The target is a toxin-antitoxin system protein from Bacillota.

Target sequence: MKIHFAYYNQYKNGIDIAFSDNTLLFLSCAEAEKNLHTTPNSQRLIDNLAIDNPLMYAALALDCELQAWADAMDEDWSS

Starting minibinder sequence: SSALATILQIRLKAQVTGDKRISRLADRLAKRYGYEGNYAGTGLEYLDEEDMKELESIKNEKDPDKKSRRARKLLARGLKKAKERAKNN

The two are predicted to dock like this:
Amino acid sequence: MKIHFAYYNQYKNGIDIAFSDNTLLFLSCAEAEKNLHTTPNSQRLIDNLAIDNPLMYAALALDCELQAWADAMDEDWSS
Amino acid sequence: SSALATILQIRLKAQVTGDKRISRLADRLAKRYGYEGNYAGTGLEYLDEEDMKELESIKNEKDPDKKSRRARKLLARGLKKAKERAKNN
């Protein structure tokens, strides 16, 4: 089952997702992010990802990879 | 193109930090955007021999702030080379 489309819903602060089998899912950004450990910079990148590329946000969140993505895209490369 | 730039950053960061989580993330994203197979480990093919020497030197940098600055500079060079290669081909 693949994501057919995803778009950011600013009124609910989440992603409206449609799967290829016509299943619908709402993904709350607050819930997806509640256990993330982010810096101010990586949180800004997460917020922008949800708005600018909701498909990638949804795929990462459903695969539990938002934490790795936030760390990978952050400015600190020392660790 | 945007996906490739993201994958380059993630692969370079995986190399600089040695973080296996980040390396696996790069592999999954490469697969999702059609860069799998013999393309695994790509993202670094835009770096020439001098860039790869700098990468090895950065891995051994002890000052965390300098390490990050050098790594981001190397990323910027790699992205510029990737953009130039796309324009010429």
């Amino acid at each position: 089952m693949k994501i057919h489309f995803a778009y950011y819903n600013q009124y609910k602060n989440g992603i409206d997702i449609a799967f290829s089998d016509n299943t619908l899912l709402f993904l709350s950004c607050a819930e997806a992010e509640k256990n993330l450990h982010t810096t101010p910079n990586s949180q800004r990148l997460i917020d922008n990802l949800a708005i600018d590329n909701p498909l990638m946000y949804a795929a990462l969140a459903l695969d539990c990879e938002l934490q790795a993505w936030a760390d990978a895209m952050d400015e600190d490369w020392s660790s | 193109s945007s996906a490739l730039a993201t994958i380059l950053q993630i692969r370079l960061k995986a190399q600089v930090t040695g973080d296996k989580r980040i390396s696996r993330l790069a592999d999954r994203l490469a697969k999702r955007y059609g860069y799998e197979g013999n393309y695994a480990g790509t993202g670094l093919e835009y770096l020439d021999e001098e860039d790869m020497k700098e990468l090895e030197s950065i891995k051994n940098e002890k000052d965390p702030d300098k390490k990050s600055r050098r790594a981001r500079k190397l990323l910027a060079r790699g992205l510029k080379k990737a953009k130039e290669r796309a324009k010429n081909n």

All structures and binding effects here are model predictions, and experiments could show something different.

Step 1 is K13R, in the first helix of the starting binder, which serves as the reference. K13 hydrogen-bonds to the backbone of target D71, D74 and D76 and rests against A72 and W77. The change is predicted to diminish binding sharply. Arginine keeps these contacts and adds a backbone bond to A72, but binder T6 loses target M73 and binder S68 loses its bond to D76. The broader charged group may fit this site only by displacing its neighbours.

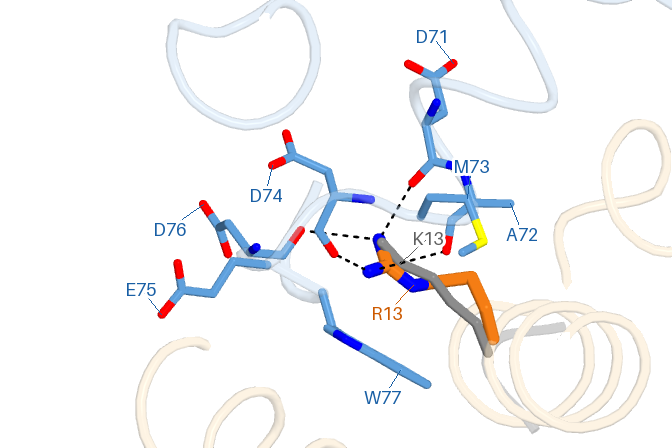
K13R beside target residues D71 to W77, with the old side chain in gray, the new one in orange and the target's residues in blue. Here and below, any dashes link polar atoms that lie close in one sampled model; the text counts only contacts that most of the models share.

Step 2 tries L25V in the second helix, where leucine lies against target E65, A68 and W69. This variant is predicted to bind much worse. Valine no longer reaches W69, and new contacts from binder R24 to target E65 and binder L29 to target L60 do not compensate. The shorter side chain probably leaves a hydrophobic space unfilled.

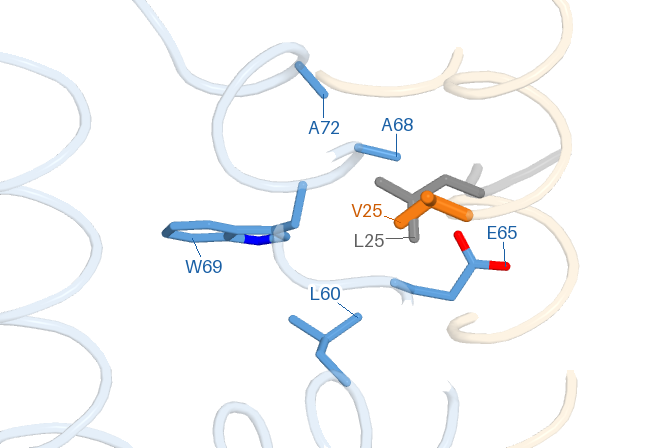
L25V with target L60, E65, A68, W69 and A72.

In step 3, L75I alters a fourth-helix leucine that touches target W77. Predicted binding falls steeply. Isoleucine still meets W77, but binder Q9 loses that ring and binder S68 exchanges its bond to target D76 for one to the E75 backbone. Branching closer to the main chain may disturb the fit around the tryptophan.

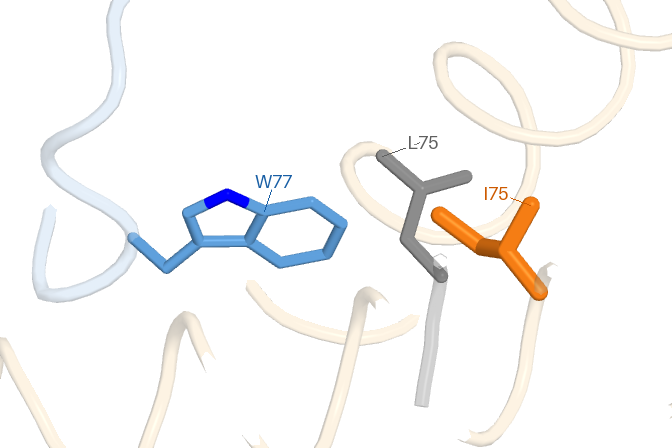
L75I next to target W77.

Step 4, L25Y, returns to the leucine that contacts target E65, A68 and W69. Tyrosine is predicted to diminish binding greatly, and the model cannot place the binder with confidence. The ring is plausibly too bulky. Taken with valine, this suggests a space closely matched to leucine.

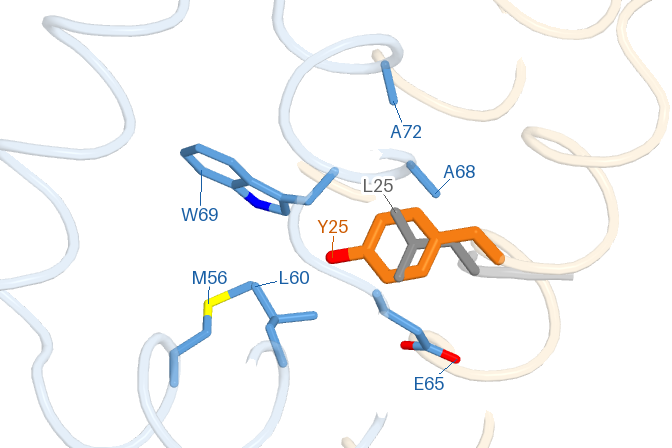
L25Y among target M56, L60, E65, A68, W69 and A72.

Step 5 makes the change T17A in the first helix, at a threonine touching target W77 and S79. The design is predicted to bind far worse. No reliable bound arrangement emerges, so new contacts cannot be read, but alanine may be too small to support the target's tail.

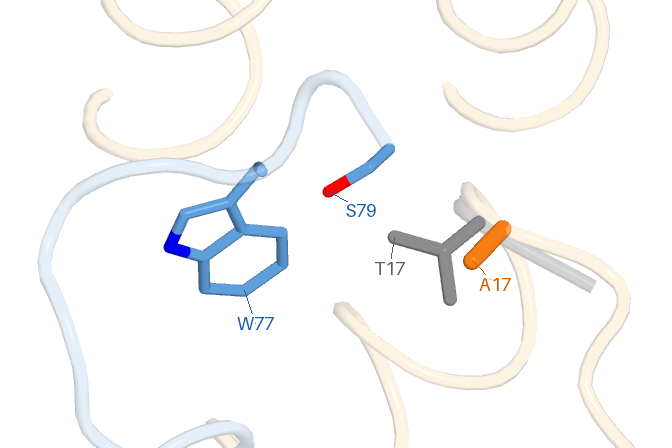
T17A overlaid on the reference pose, with target W77 and S79.

Step 6 is R21Y. This second-helix arginine forms a salt bridge with target D71 and leans on A68. The result is a large predicted loss of binding, with the binder's placement left uncertain. Tyrosine offers surface for packing but no positive charge, so the missing salt bridge is a likely cause.

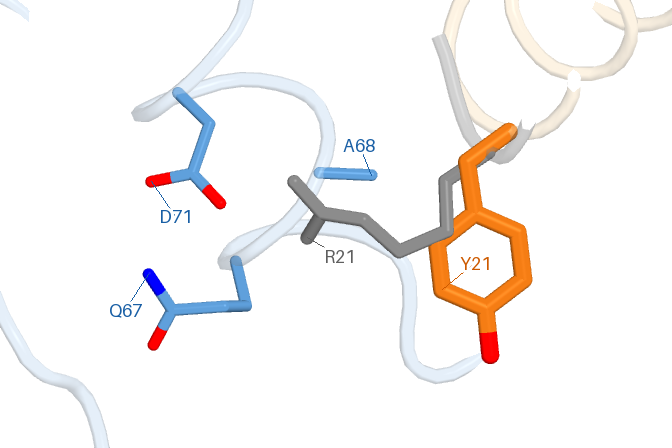
R21Y with target Q67, A68 and D71.

Step 7 tests R21E at the same arginine, the partner of target D71 and A68. It too is predicted to bind much worse and yields no dependable pose. Glutamate would put a negative charge beside an aspartate. Since the neutral replacement also fares badly, losing the positive charge may be enough even without repulsion.

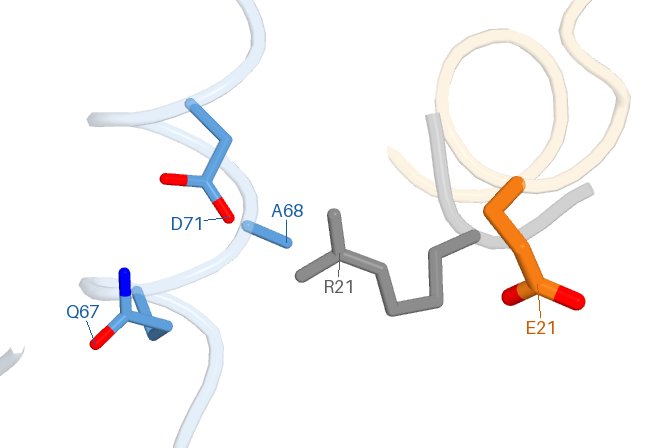
R21E with target Q67, A68 and D71.

In step 8, K67R replaces a fourth-helix lysine that only grazes target W77 and S78. The change is predicted to diminish binding. Arginine gains a hydrogen bond to the S78 backbone, while binder S68 loses its bond to D76 and binder R72 and L75 lose their packing against W77. The new bond may draw the tail out of a better position.

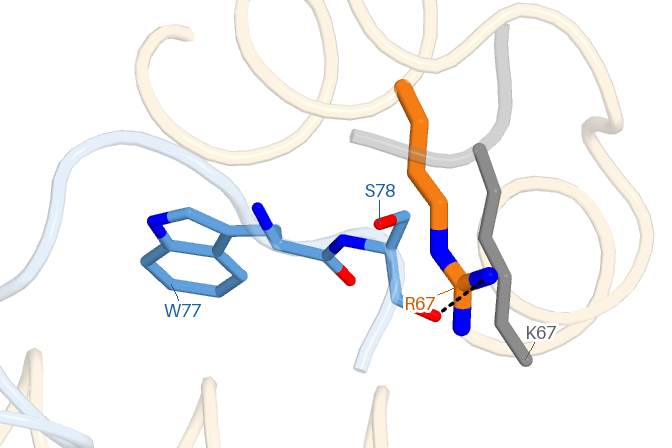
K67R near target W77 and S78.

Step 9 is I10V, at a first-helix isoleucine that sits against target A72 and M73. It is predicted to boost binding, and this design becomes the reference. Valine keeps A72, although both it and binder T6 lose contact with M73. Binder Q9 gains a hydrogen bond to the A72 backbone, which suggests that less bulk lets the helix settle into a better position for polar contacts.

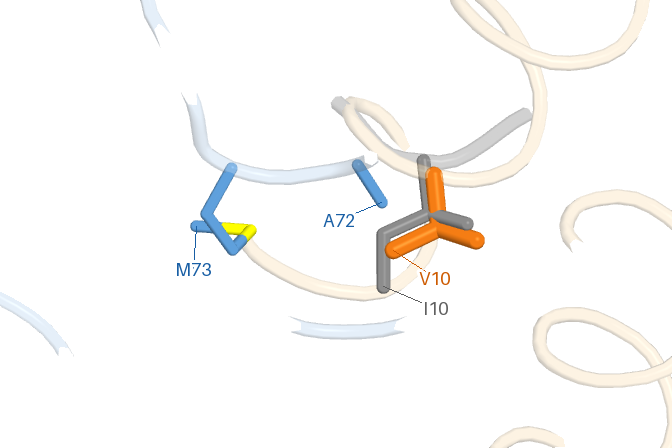
I10V with target A72 and M73.

Step 10, V10A, shortens the valine that now touches target A72. The alanine design is predicted to bind better and takes over as the reference. A10 only brushes A72 and M73, but binder T6 regains M73. Position 10 seems more useful for leaving room than for making contacts of its own.

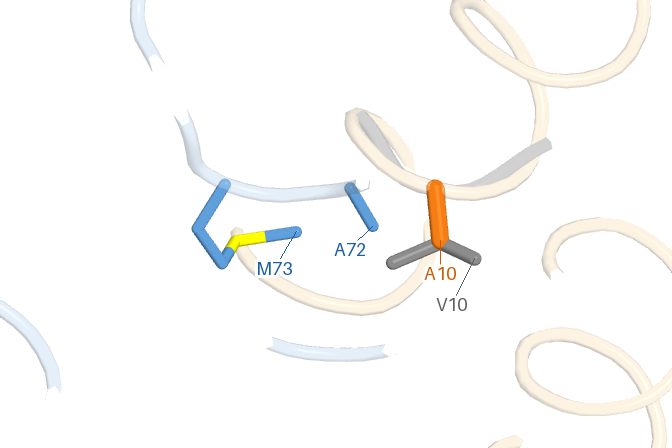
V10A with target A72 and M73.

Step 11 introduces L12A in the first helix, where leucine lies against target W77. Binding is predicted to diminish markedly, and the model finds no convincing complex. Alanine probably removes part of the hydrophobic wall around the tryptophan.

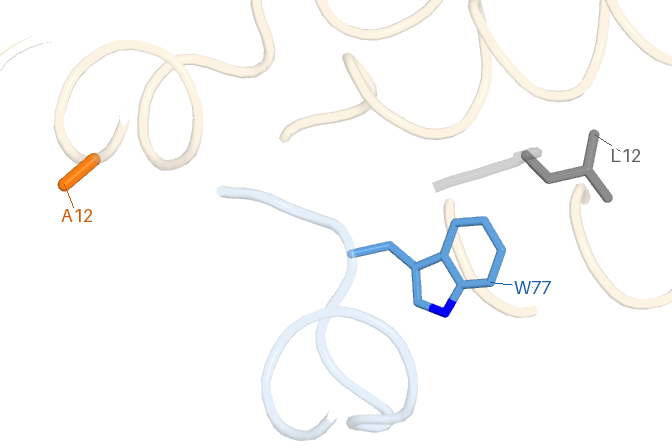
L12A overlaid on the reference pose, beside target W77.

Step 12 tries Q9Y. In the reference, this first-helix glutamine hydrogen-bonds to the backbone of target A72 and M73 and contacts M73 and W77. Tyrosine is predicted to bind far worse, with no trustworthy placement. A rigid ring is unlikely to reproduce the amide's bonds and may also crowd the site.

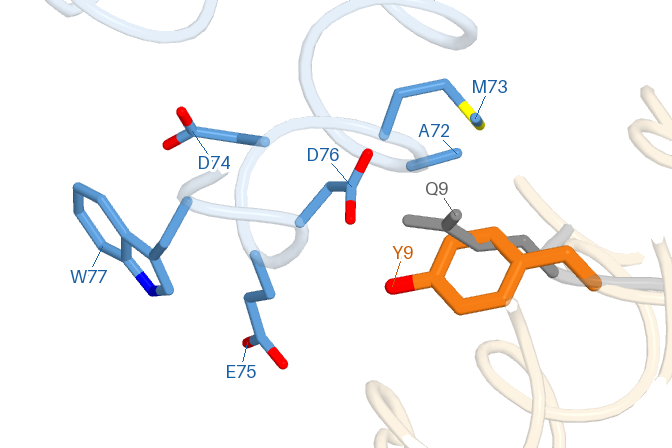
Q9Y beside target residues A72 to W77.

Step 13, Q9L, changes the same glutamine, with its bonds to target A72 and M73 and its packing against M73 and W77. Again the predicted loss is large. Leucine keeps the packing but cannot form the hydrogen bonds, and added contacts from binder T17 to W77 and binder R32 to A59 do not make up for it. Because leucine is close to glutamine in size, the amide itself appears to matter.

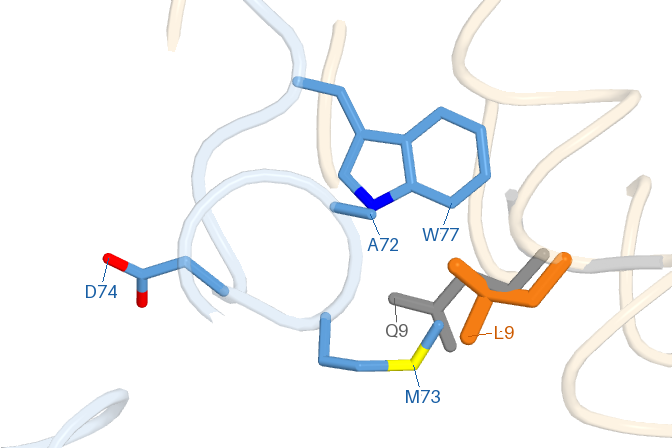
Q9L with target A72, M73, D74 and W77.

In step 14, K67H changes the lysine at the fringe of target W77 and S78. This design is predicted to bind much worse, and its bound position is unresolved. The lysine's faint contacts do not explain so large an effect. Histidine is mostly uncharged, so it may give up a longer-range attraction to the target's acidic tail.

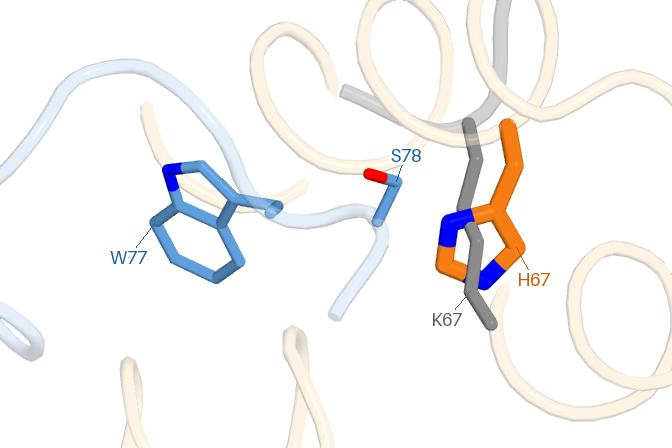
K67H overlaid on the reference pose, with target W77 and S78.

Step 15 is A10P, at the alanine lightly touching target A72 and M73. Proline is predicted to diminish binding. It makes fuller contact with both residues, but binder T6 loses M73. Proline lacks the backbone hydrogen needed for regular helical bonding, so it may bend the helix while also taking up the room that alanine leaves.

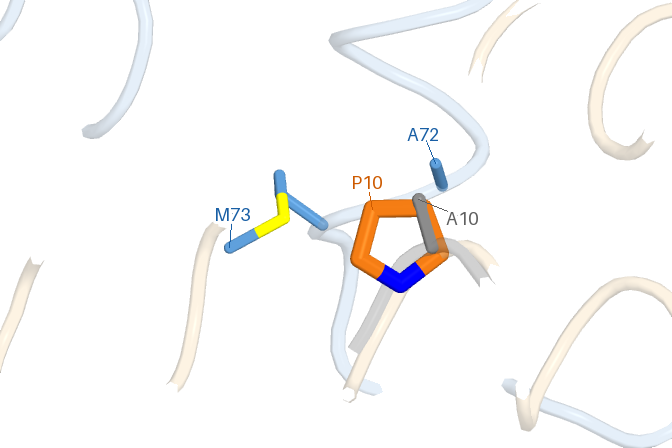
A10P with target A72 and M73.

Step 16 makes the change L29F in the second helix, where leucine has only marginal contact with target L60. The variant is predicted to bind worse. Phenylalanine reaches target M56 and no contacts are lost elsewhere, so the contacts offer no clear explanation. The larger ring may be slightly awkward to accommodate.

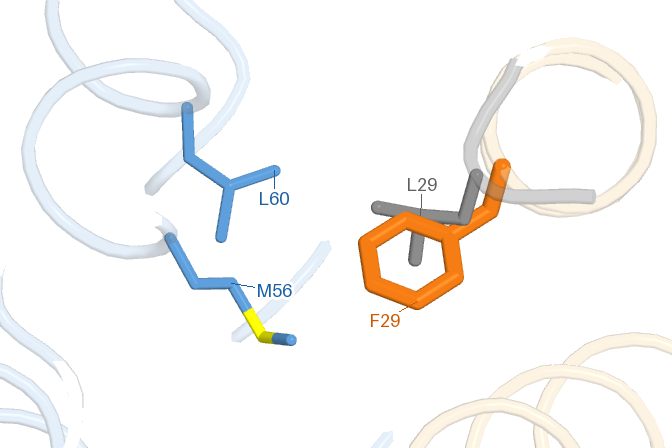
L29F with target M56 and L60.

Step 17, L12I, revisits the leucine resting on target W77. Predicted binding declines, though less than with alanine. Isoleucine keeps the contact and binder K67 gains one with S78, but binder V16 loses W77. Hydrophobic bulk seems to preserve the complex, while leucine's shape better suits the neighbouring side chains.

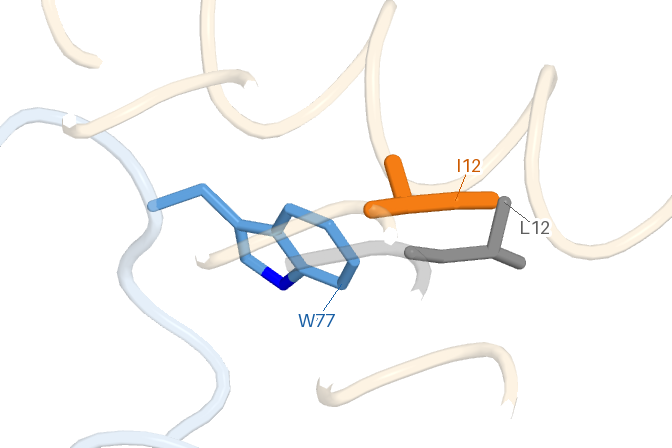
L12I next to target W77.

Step 18 is K67E, at the lysine that skirts target W77 and S78. It is predicted to diminish binding severely, and no credible pose results. Glutamate may be repelled by target D74, E75 and D76. The three replacements together suggest that positive charge helps here, and that lysine supplies it with less disturbance than arginine.

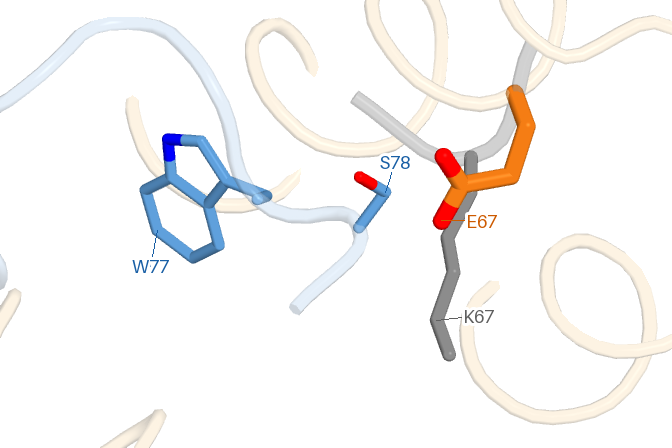
K67E overlaid on the reference pose, with target W77 and S78.

The best design is the reference from step 10, which differs from the start only by I10A, reached by way of valine. It is predicted to bind far better than the starting binder, and its interface is modelled with confidence.

Final sequence: SSALATILQARLKAQVTGDKRISRLADRLAKRYGYEGNYAGTGLEYLDEEDMKELESIKNEKDPDKKSRRARKLLARGLKKAKERAKNN

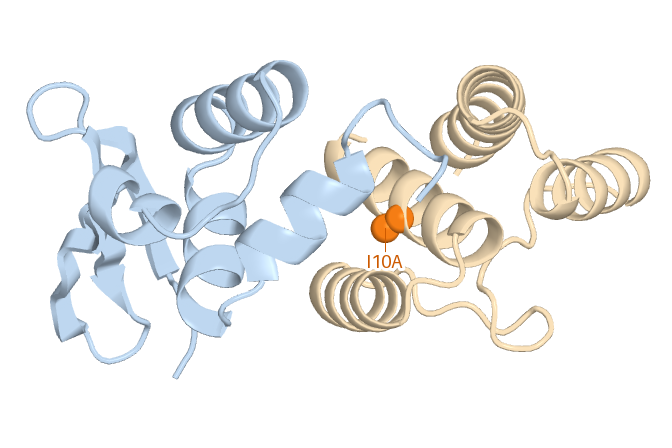
The whole final complex, with the target in pale blue, the binder in pale orange and the changed side chain at position 10 as orange spheres.

The predictions favor a binder that encloses W77 in the target's tail and hydrogen-bonds to the backbone just before it. Binder Q9, L12, K13, V16, A71, R72 and L75 surround the ring, while T17 and S68 support the tail. Leucine is preferred to isoleucine at both 12 and 75, and shrinking 12 or 17 to alanine is strongly disfavored. The backbone bonds are best supplied by glutamine at 9 and lysine at 13. Between these and target A72 and M73, position 10 does best with a small, helix-friendly alanine.

Along the target's helix, the predictions favor leucine at binder position 25 to reach W69, leucine over phenylalanine at 29, and a positive charge at 21 opposite D71. Binder R28 and R32 form further salt bridges with target E65 and D63, though neither is tested. Lysine is also preferred at 67, despite little direct contact. The things to avoid are lost or reversed positive charges near this acidic surface, aromatic rings at 9, 21, 25 and 29, and proline at 10. Even lysine-to-arginine changes that add a hydrogen bond are predicted to diminish binding, apparently because they disturb the contacts around them.